# Substitutions in a nanobody designed against an Abyssibacter phosphatase

The target is a phosphatase from Abyssibacter, or possibly one domain of it.

Target sequence: MSEALAAIRQYRRLGEHLHSAGQPTAAQLDQLGEAGIGLVINLALTDSDHAVPDEAQRLQAQGIVYSHQPIDFDAPSRAHLDRLGQTLSAHAQTSTLVHCAYNMRVSAMLFMHRVRHLHIAPAVALPDLLALWTPTGPWRALIDEVLVEQGHSPLPPNG

Starting nanobody, numbered sequentially along the chain: QVQLVESGGGLVQPGGSLRLSCAASGFDPSIYALAWFRQAPGKEREGVSWLFISSGSTTYVDSVKDRFTISRHNANNTVYLQMNMLKPEDTAIYYCAAYSYSNNYYYGDVKVYWGQGTQVTVSS

Structure prediction before any mutation:
């Protein structure tokens, strides 16, 4: 099960039911049901790198719930985080893959979700994000806003 | 080059009010948050309030909630901290701060610009 998932680009497991990754190939999408995935949330744009045009059809053929929640990389918002959180909460017992093109959008959103909704300490959640990238621009701003609202400090400055 | 200059500090009796001002210049699109910090004698500098520029949202530490209000006046690029119902515990040097994505740091670096500080003393 985890061997098929672990081959997906930028794969990172975040919990018993929570998997994150970059864009699976068409062949990898076809194997997700057998690997135990019941929900896929795609945060990539339709024209993102490595997009599979018939992703929804491939997943639905396996009985997998598919939710496309595209996020423009330059314009993440609280509304995107809220929608992702609602979907994850509604399917908390379902093994879920959240993916985008390279696991940059996903890793940042799941960091915020884990702190805000799952109450995981930022220091515990942060290594999973930083293993993939160091958010900047509007992603850093949104992360710091969420941290402060949850009673934590913003991430440390590097200067 | 961001520059922050605080004013409005002073001596006030318990229960009184003060409004701190922070004149800001050199802002650019990389500034994403404005904040007030304070440092009491013998203590570490602590955040008091934040204003996030894009969303307009504001946040406060619990000890000042409902007594302090952060705001921004867009026309003159000034950040305010209205402080009501002041207590001796509020005695501190208050610093204005601005958070920026530093263009000199590629990997998500943030730079915080600080003002010089303004003294607030709450004493009978």

Every structure and binding outcome described here is a computational prediction, not a measurement.

## Trial 1: Tyr99Phe + Tyr107Trp + Gly108Asn

Scoring of these CDR3 substitutions places predicted binding far below the starting design, which remains the running best. Binder Tyr99 originally packs against target Pro154, while Tyr107 and Gly108 graze the loop around target Thr134. The variant has no reliable pose, so the lost hydroxyl at 99 cannot be separated from the added bulk at 107 and 108.

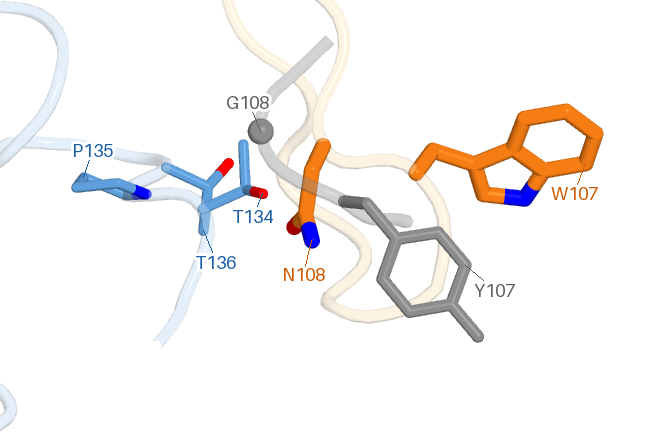
Tyr107Trp and Gly108Asn laid onto the earlier pose beside target Thr134, Pro135 and Thr136, with old side chains gray, new ones orange and target residues blue. Here and below, any dashes link polar atoms that lie close in one sampled model; a bond that most other predictions lack is treated as absent in the text.

## Trial 2: Phe52Leu + Tyr99Lys + Gly108Asp

Our model suggests that this combination severely hinders recognition of the target. In the running best, Phe52 of CDR2 lies against the target helix at Asp144, Glu145 and Val148. Leucine offers less surface, and the other substitutions bring charges into CDR3, but without a dependable pose the cause remains open.

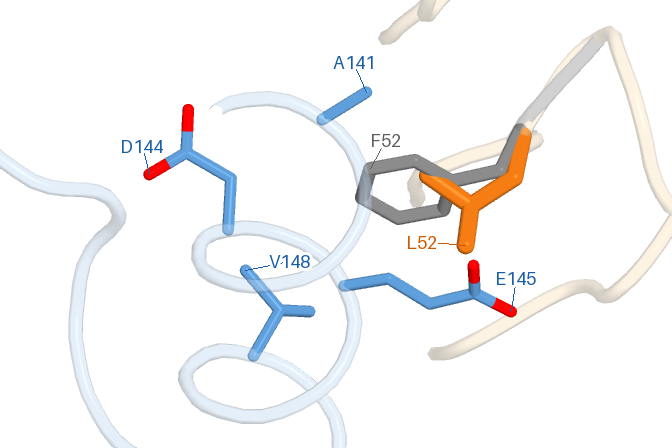
Phe52Leu laid onto the earlier pose near target Asp144, Glu145 and Val148.

## Trial 3: Tyr99Met

Introducing Tyr99Met brings a large decline in predicted binding. The tyrosine ring rests on target Pro154, and no convincing complex emerges with methionine. A flexible, nonpolar side chain is apparently not enough here.

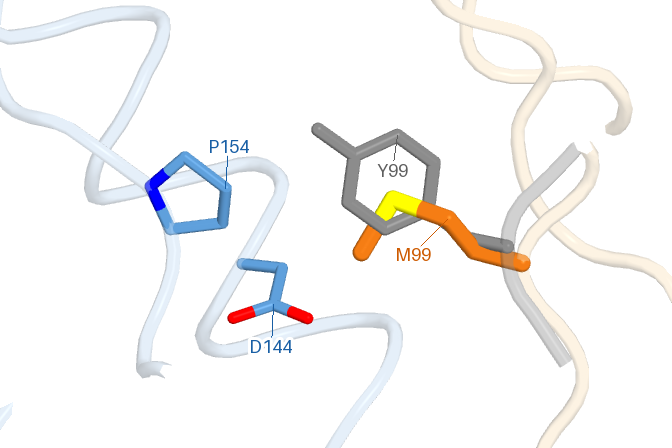
Tyr99Met with target Asp144 and Pro154.

## Trial 4: Ser102Thr + Asn103Ser + Tyr107Phe

Scoring places this variant above the running best in predicted binding, and all three substitutions are carried forward. Binder positions 102 and 103 make no stable target contact before or after. Tyr107 only brushes target Thr134 and Asn158, whereas Phe107 packs against Thr134. The less polar ring may settle more readily there, although its contribution is not isolated.

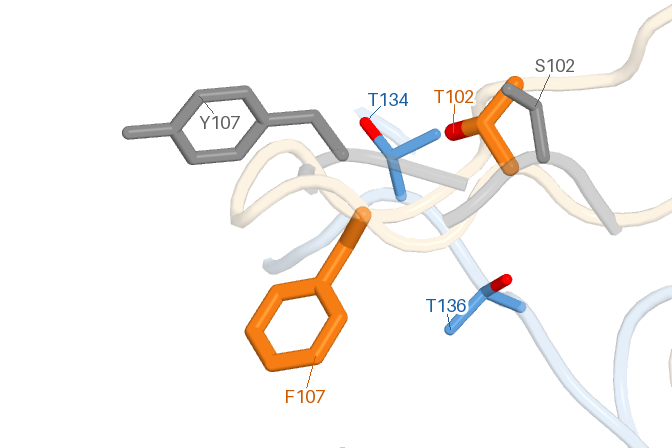
Tyr107Phe and Ser102Thr with target Thr134 and Thr136.

## Trial 5: Val110Gln

Our model suggests that Val110Gln greatly weakens recognition. Val110 of CDR3 packs against target Arg140, and the glutamine variant cannot be placed with confidence. A compact hydrophobic group plausibly suits the aliphatic part of arginine better than a longer, polar one.

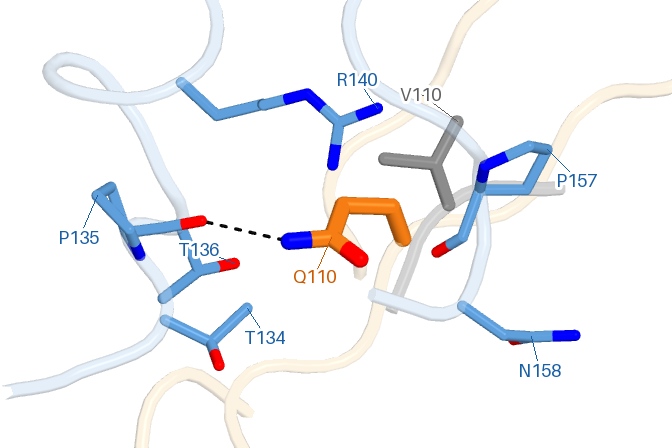
Val110Gln with target Arg140, Pro157 and Asn158.

## Trial 6: Val110Gly

With Val110Gly, predicted binding falls steeply and the pose again becomes uncertain. Glycine removes the side chain that meets target Arg140 and may loosen the loop. Taken with the glutamine result, this suggests that valine contributes useful packing, beyond simply being small.

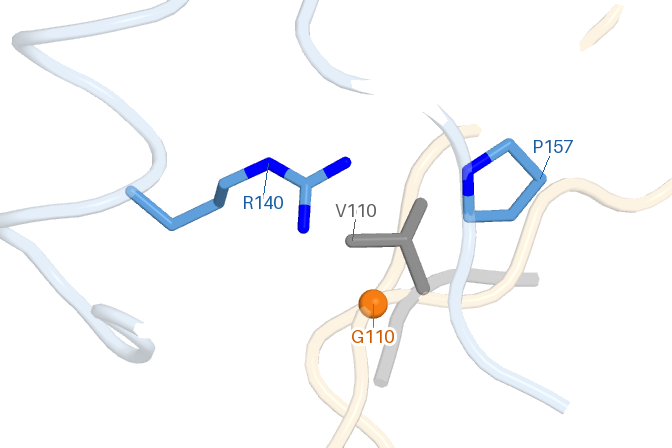
Val110Gly with target Arg140 and Pro157.

## Trial 7: Tyr101Arg

Scoring of Tyr101Arg puts predicted binding far below the running best. This CDR3 tyrosine lies on target Gly137, where the absence of a side chain lets a flat ring approach the backbone. Arginine yields no trustworthy pose, perhaps because it loses that fit and brings positive charge near target Arg140.

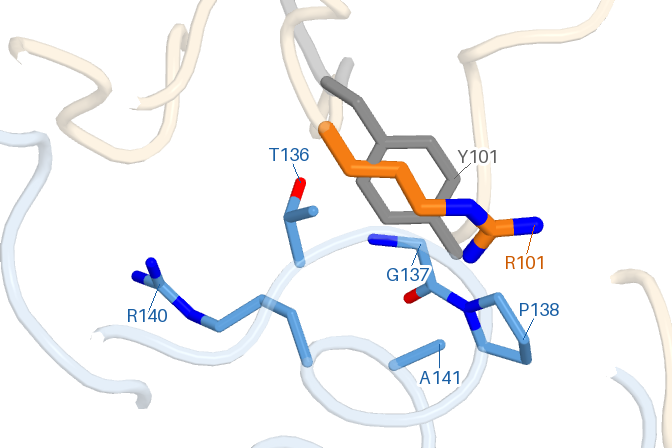
Tyr101Arg laid onto the earlier pose near target Gly137, Arg140 and Ala141.

## Trial 8: Ser57Asn + Tyr99Ile + Val110Glu

Our model suggests that these substitutions strongly impair recognition. They alter the hydrogen bond from binder Ser57 to target Glu145, along with the packing on target Pro154 and Arg140. Glutamate could in principle pair with Arg140, but no reliable pose supports this. Positions 99 and 110 have each proved sensitive alone, so the effect of Ser57Asn is unknown.

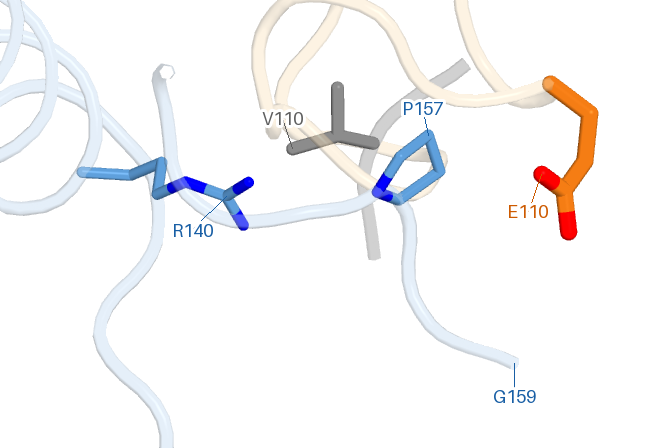
Val110Glu laid onto the earlier pose near target Arg140 and Pro157.

## Trial 9: Tyr32Ala + Tyr101His + Val110Phe

Introducing this set leaves predicted binding about level with the running best, which is retained. The pose, however, is different. Tyr32 of CDR1 packs on target Ala141 and Asp144 and hydrogen-bonds to the latter, whereas Ala32 only skims the target loop from Pro154 to Pro157. His101 leaves Gly137, hydrogen-bonds to target Ser153 and the Pro154 backbone, and packs on Leu155 and Pro156. Phe110 moves from Arg140 to Ser153. These new contacts may offset the losses, so the result does not show that the original pose tolerates the substitutions.

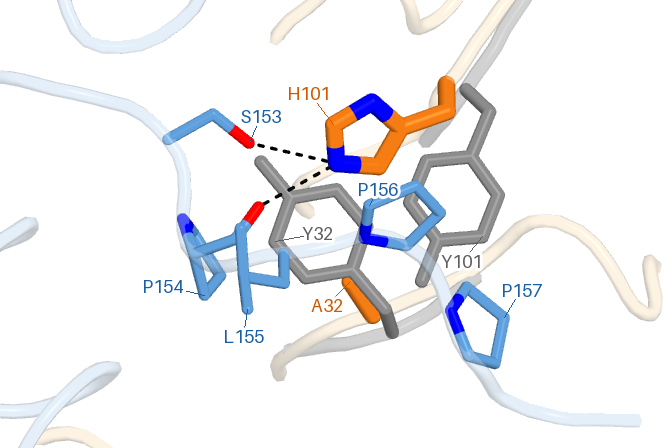
Tyr101His and Tyr32Ala, with the old binder laid onto the new pose, beside target Ser153 to Pro157.

## Trial 10: Ser55Ile + Thr59Arg + Tyr99Leu

Scoring places this variant's predicted binding far beneath the running best, with no credible pose. In CDR2, Ser55 hydrogen-bonds to target Glu145 and Thr59 packs on target Val148. Isoleucine cannot make that side-chain bond, and arginine is long and charged for a small hydrophobic contact. Losing the Tyr99 ring could also account for the result.

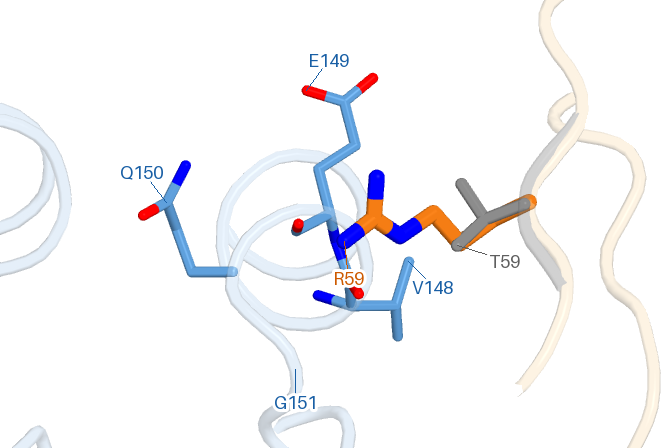
Thr59Arg laid onto the earlier pose near target Val148 and Glu149.

## Trial 11: Tyr99Arg

Our model suggests that Tyr99Arg greatly enhances recognition, and it joins the running best. Arg99 keeps the packing on target Pro154 while adding a salt bridge to target Asp144 and a hydrogen bond to the Leu155 backbone. Linking the target's helix and terminal loop in this way appears to outweigh the nearby like charge of Arg140. Methionine, phenylalanine, isoleucine and leucine cannot supply these polar interactions. Lysine is also positive, but it lacks the broad guanidinium group and was tried only alongside other substitutions.

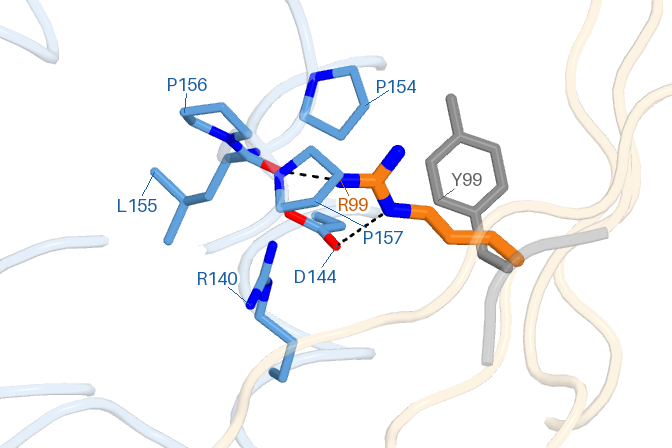
Tyr99Arg with target Arg140, Asp144, Pro154 and Leu155.

## Trial 12: Asn104Gly + Tyr105Arg + Val112Asp

Introducing these CDR3 substitutions improves predicted binding, and all three enter the running best. Binder positions 104 and 105 have no persistent target contact in either design, and Asp112, like the valine, only grazes target Pro157. Elsewhere, binder Tyr101 gains a hydrogen bond to the Gly137 backbone, while Tyr32 loses its packing on Asp144. The substituted residues' own contacts do not explain the gain, which may reflect an adjustment of the loop.

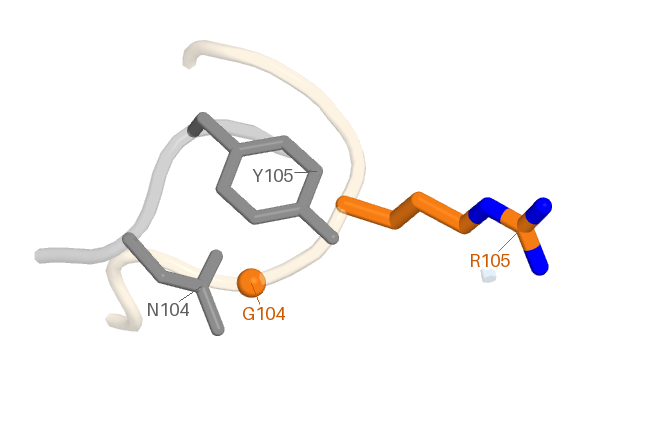
Tyr105Arg and Asn104Gly, with the old binder laid onto the new pose and no target residue close enough to be drawn.

## Trial 13: Phe52Gly + Tyr106Phe + Asp109Val

Scoring of this combination puts predicted binding far below the running best, and the pose shifts. Gly52 keeps only faint contact with target Glu145 and Val148, which the phenylalanine covered. Binder residue 106 moves from target Asn158 to target Met104. Asp109 packs on Asn158 and hydrogen-bonds to its backbone, whereas Val109 merely brushes Asn158 and Gly159.

Binder Tyr32, Ser57 and Tyr101 also lose their hydrogen bonds. New bonds from binder Ser54 and the Ser55 backbone to Glu145, and packing of binder Trp50 on Pro154, apparently fail to compensate.

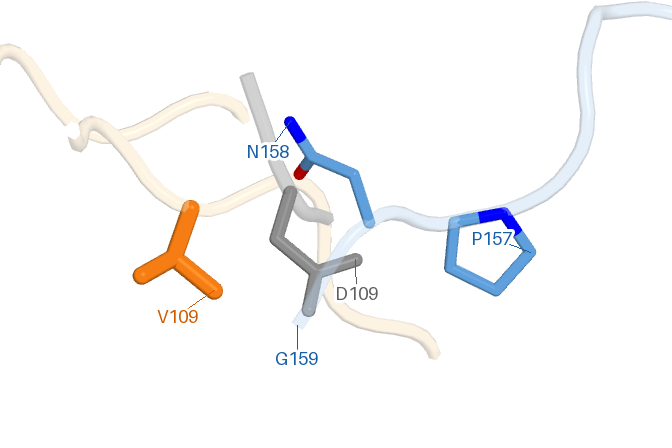
Asp109Val with target Pro157, Asn158 and Gly159.

## Trial 14: Thr59Leu + Arg99His + Gly108Phe

Our model suggests that this set sharply reduces recognition, leaving no dependable pose. Leucine enlarges the residue that meets target Val148, and histidine, shorter and mostly neutral, is unlikely to reproduce the Arg99 salt bridge. Gly108 now hydrogen-bonds through its backbone to target Arg140, an approach that a phenyl ring could obstruct. These effects cannot be separated.

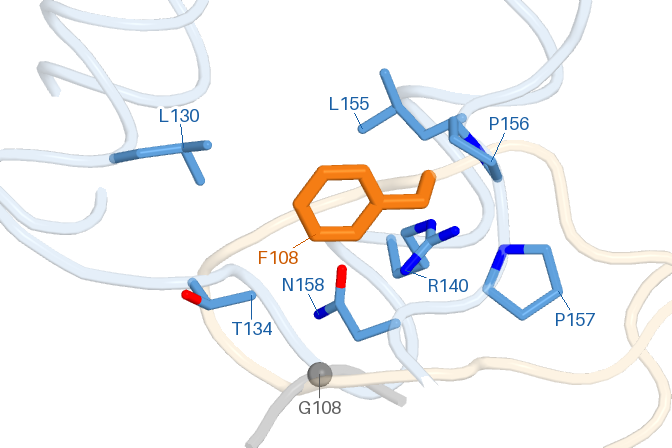
Gly108Phe laid onto the earlier pose near target Thr134, Arg140 and Pro157.

## Trial 15: Arg99Glu + Phe107Tyr + Asp112Ile

Introducing these substitutions causes a large drop in predicted binding, and no pose is well supported. Glu99 would face target Asp144 with a like charge in place of a salt bridge, a plausible but unisolated cause. The other substitutions restore a hydroxyl to the ring that now packs on target Thr136 and alter a marginal contact with Pro157.

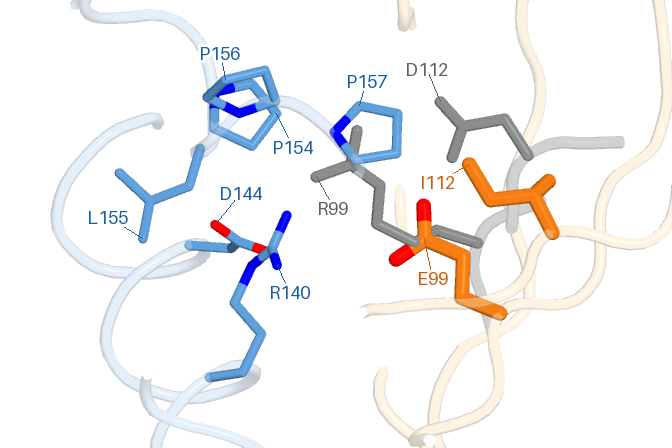
Arg99Glu and Asp112Ile with target Arg140, Asp144, Pro154 and Pro157.

## The final design and what the target favors

The best design overall comes from trial 12 and carries Tyr99Arg + Ser102Thr + Asn103Ser + Asn104Gly + Tyr105Arg + Tyr107Phe + Val112Asp. Its modelled interface is confident, and its predicted binding is far better than that of the starting design.

Final sequence: QVQLVESGGGLVQPGGSLRLSCAASGFDPSIYALAWFRQAPGKEREGVSWLFISSGSTTYVDSVKDRFTISRHNANNTVYLQMNMLKPEDTAIYYCAARSYTSGRYFGDVKDYWGQGTQVTVSS

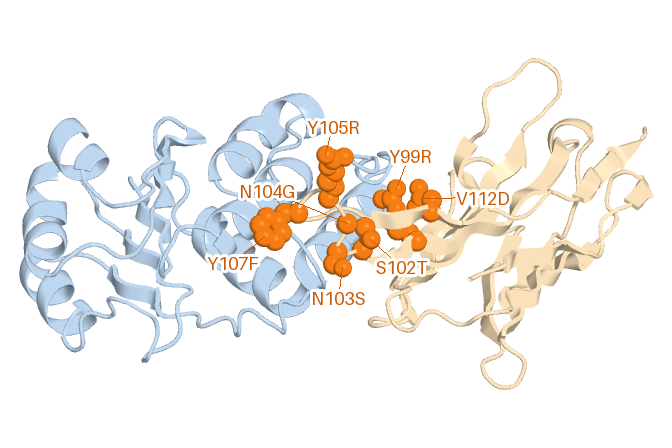
The final complex, with the target pale blue, the binder pale orange and side chains that differ from the start as orange spheres.

The predictions favor a binder that engages both the target helix around Asp144 and its flanking loops. The clearest preference is for arginine at binder position 99, reaching target Asp144, Pro154 and Leu155. Single substitutions also support a compact hydrophobic residue at 110 against target Arg140 and Pro157, and tyrosine at 101 over target Gly137.

Other preferences rest on modelled contacts and combined substitutions. Along the helix, binder Tyr32, Ser55 and Ser57 offer hydroxyls to target Asp144 and Glu145, while binder Trp50, Phe52 and Thr59 cover Val148. In CDR3, Phe107 meets target Thr136, Gly108 bonds to Arg140, and Tyr106 and Asp109 hold Asn158.

In this pose, the predictions argue against nonpolar or acidic replacements at 99, glycine or polar residues at 110, and arginine at 101. More tentatively, they disfavor shrinking Phe52 or adding a side chain at 108.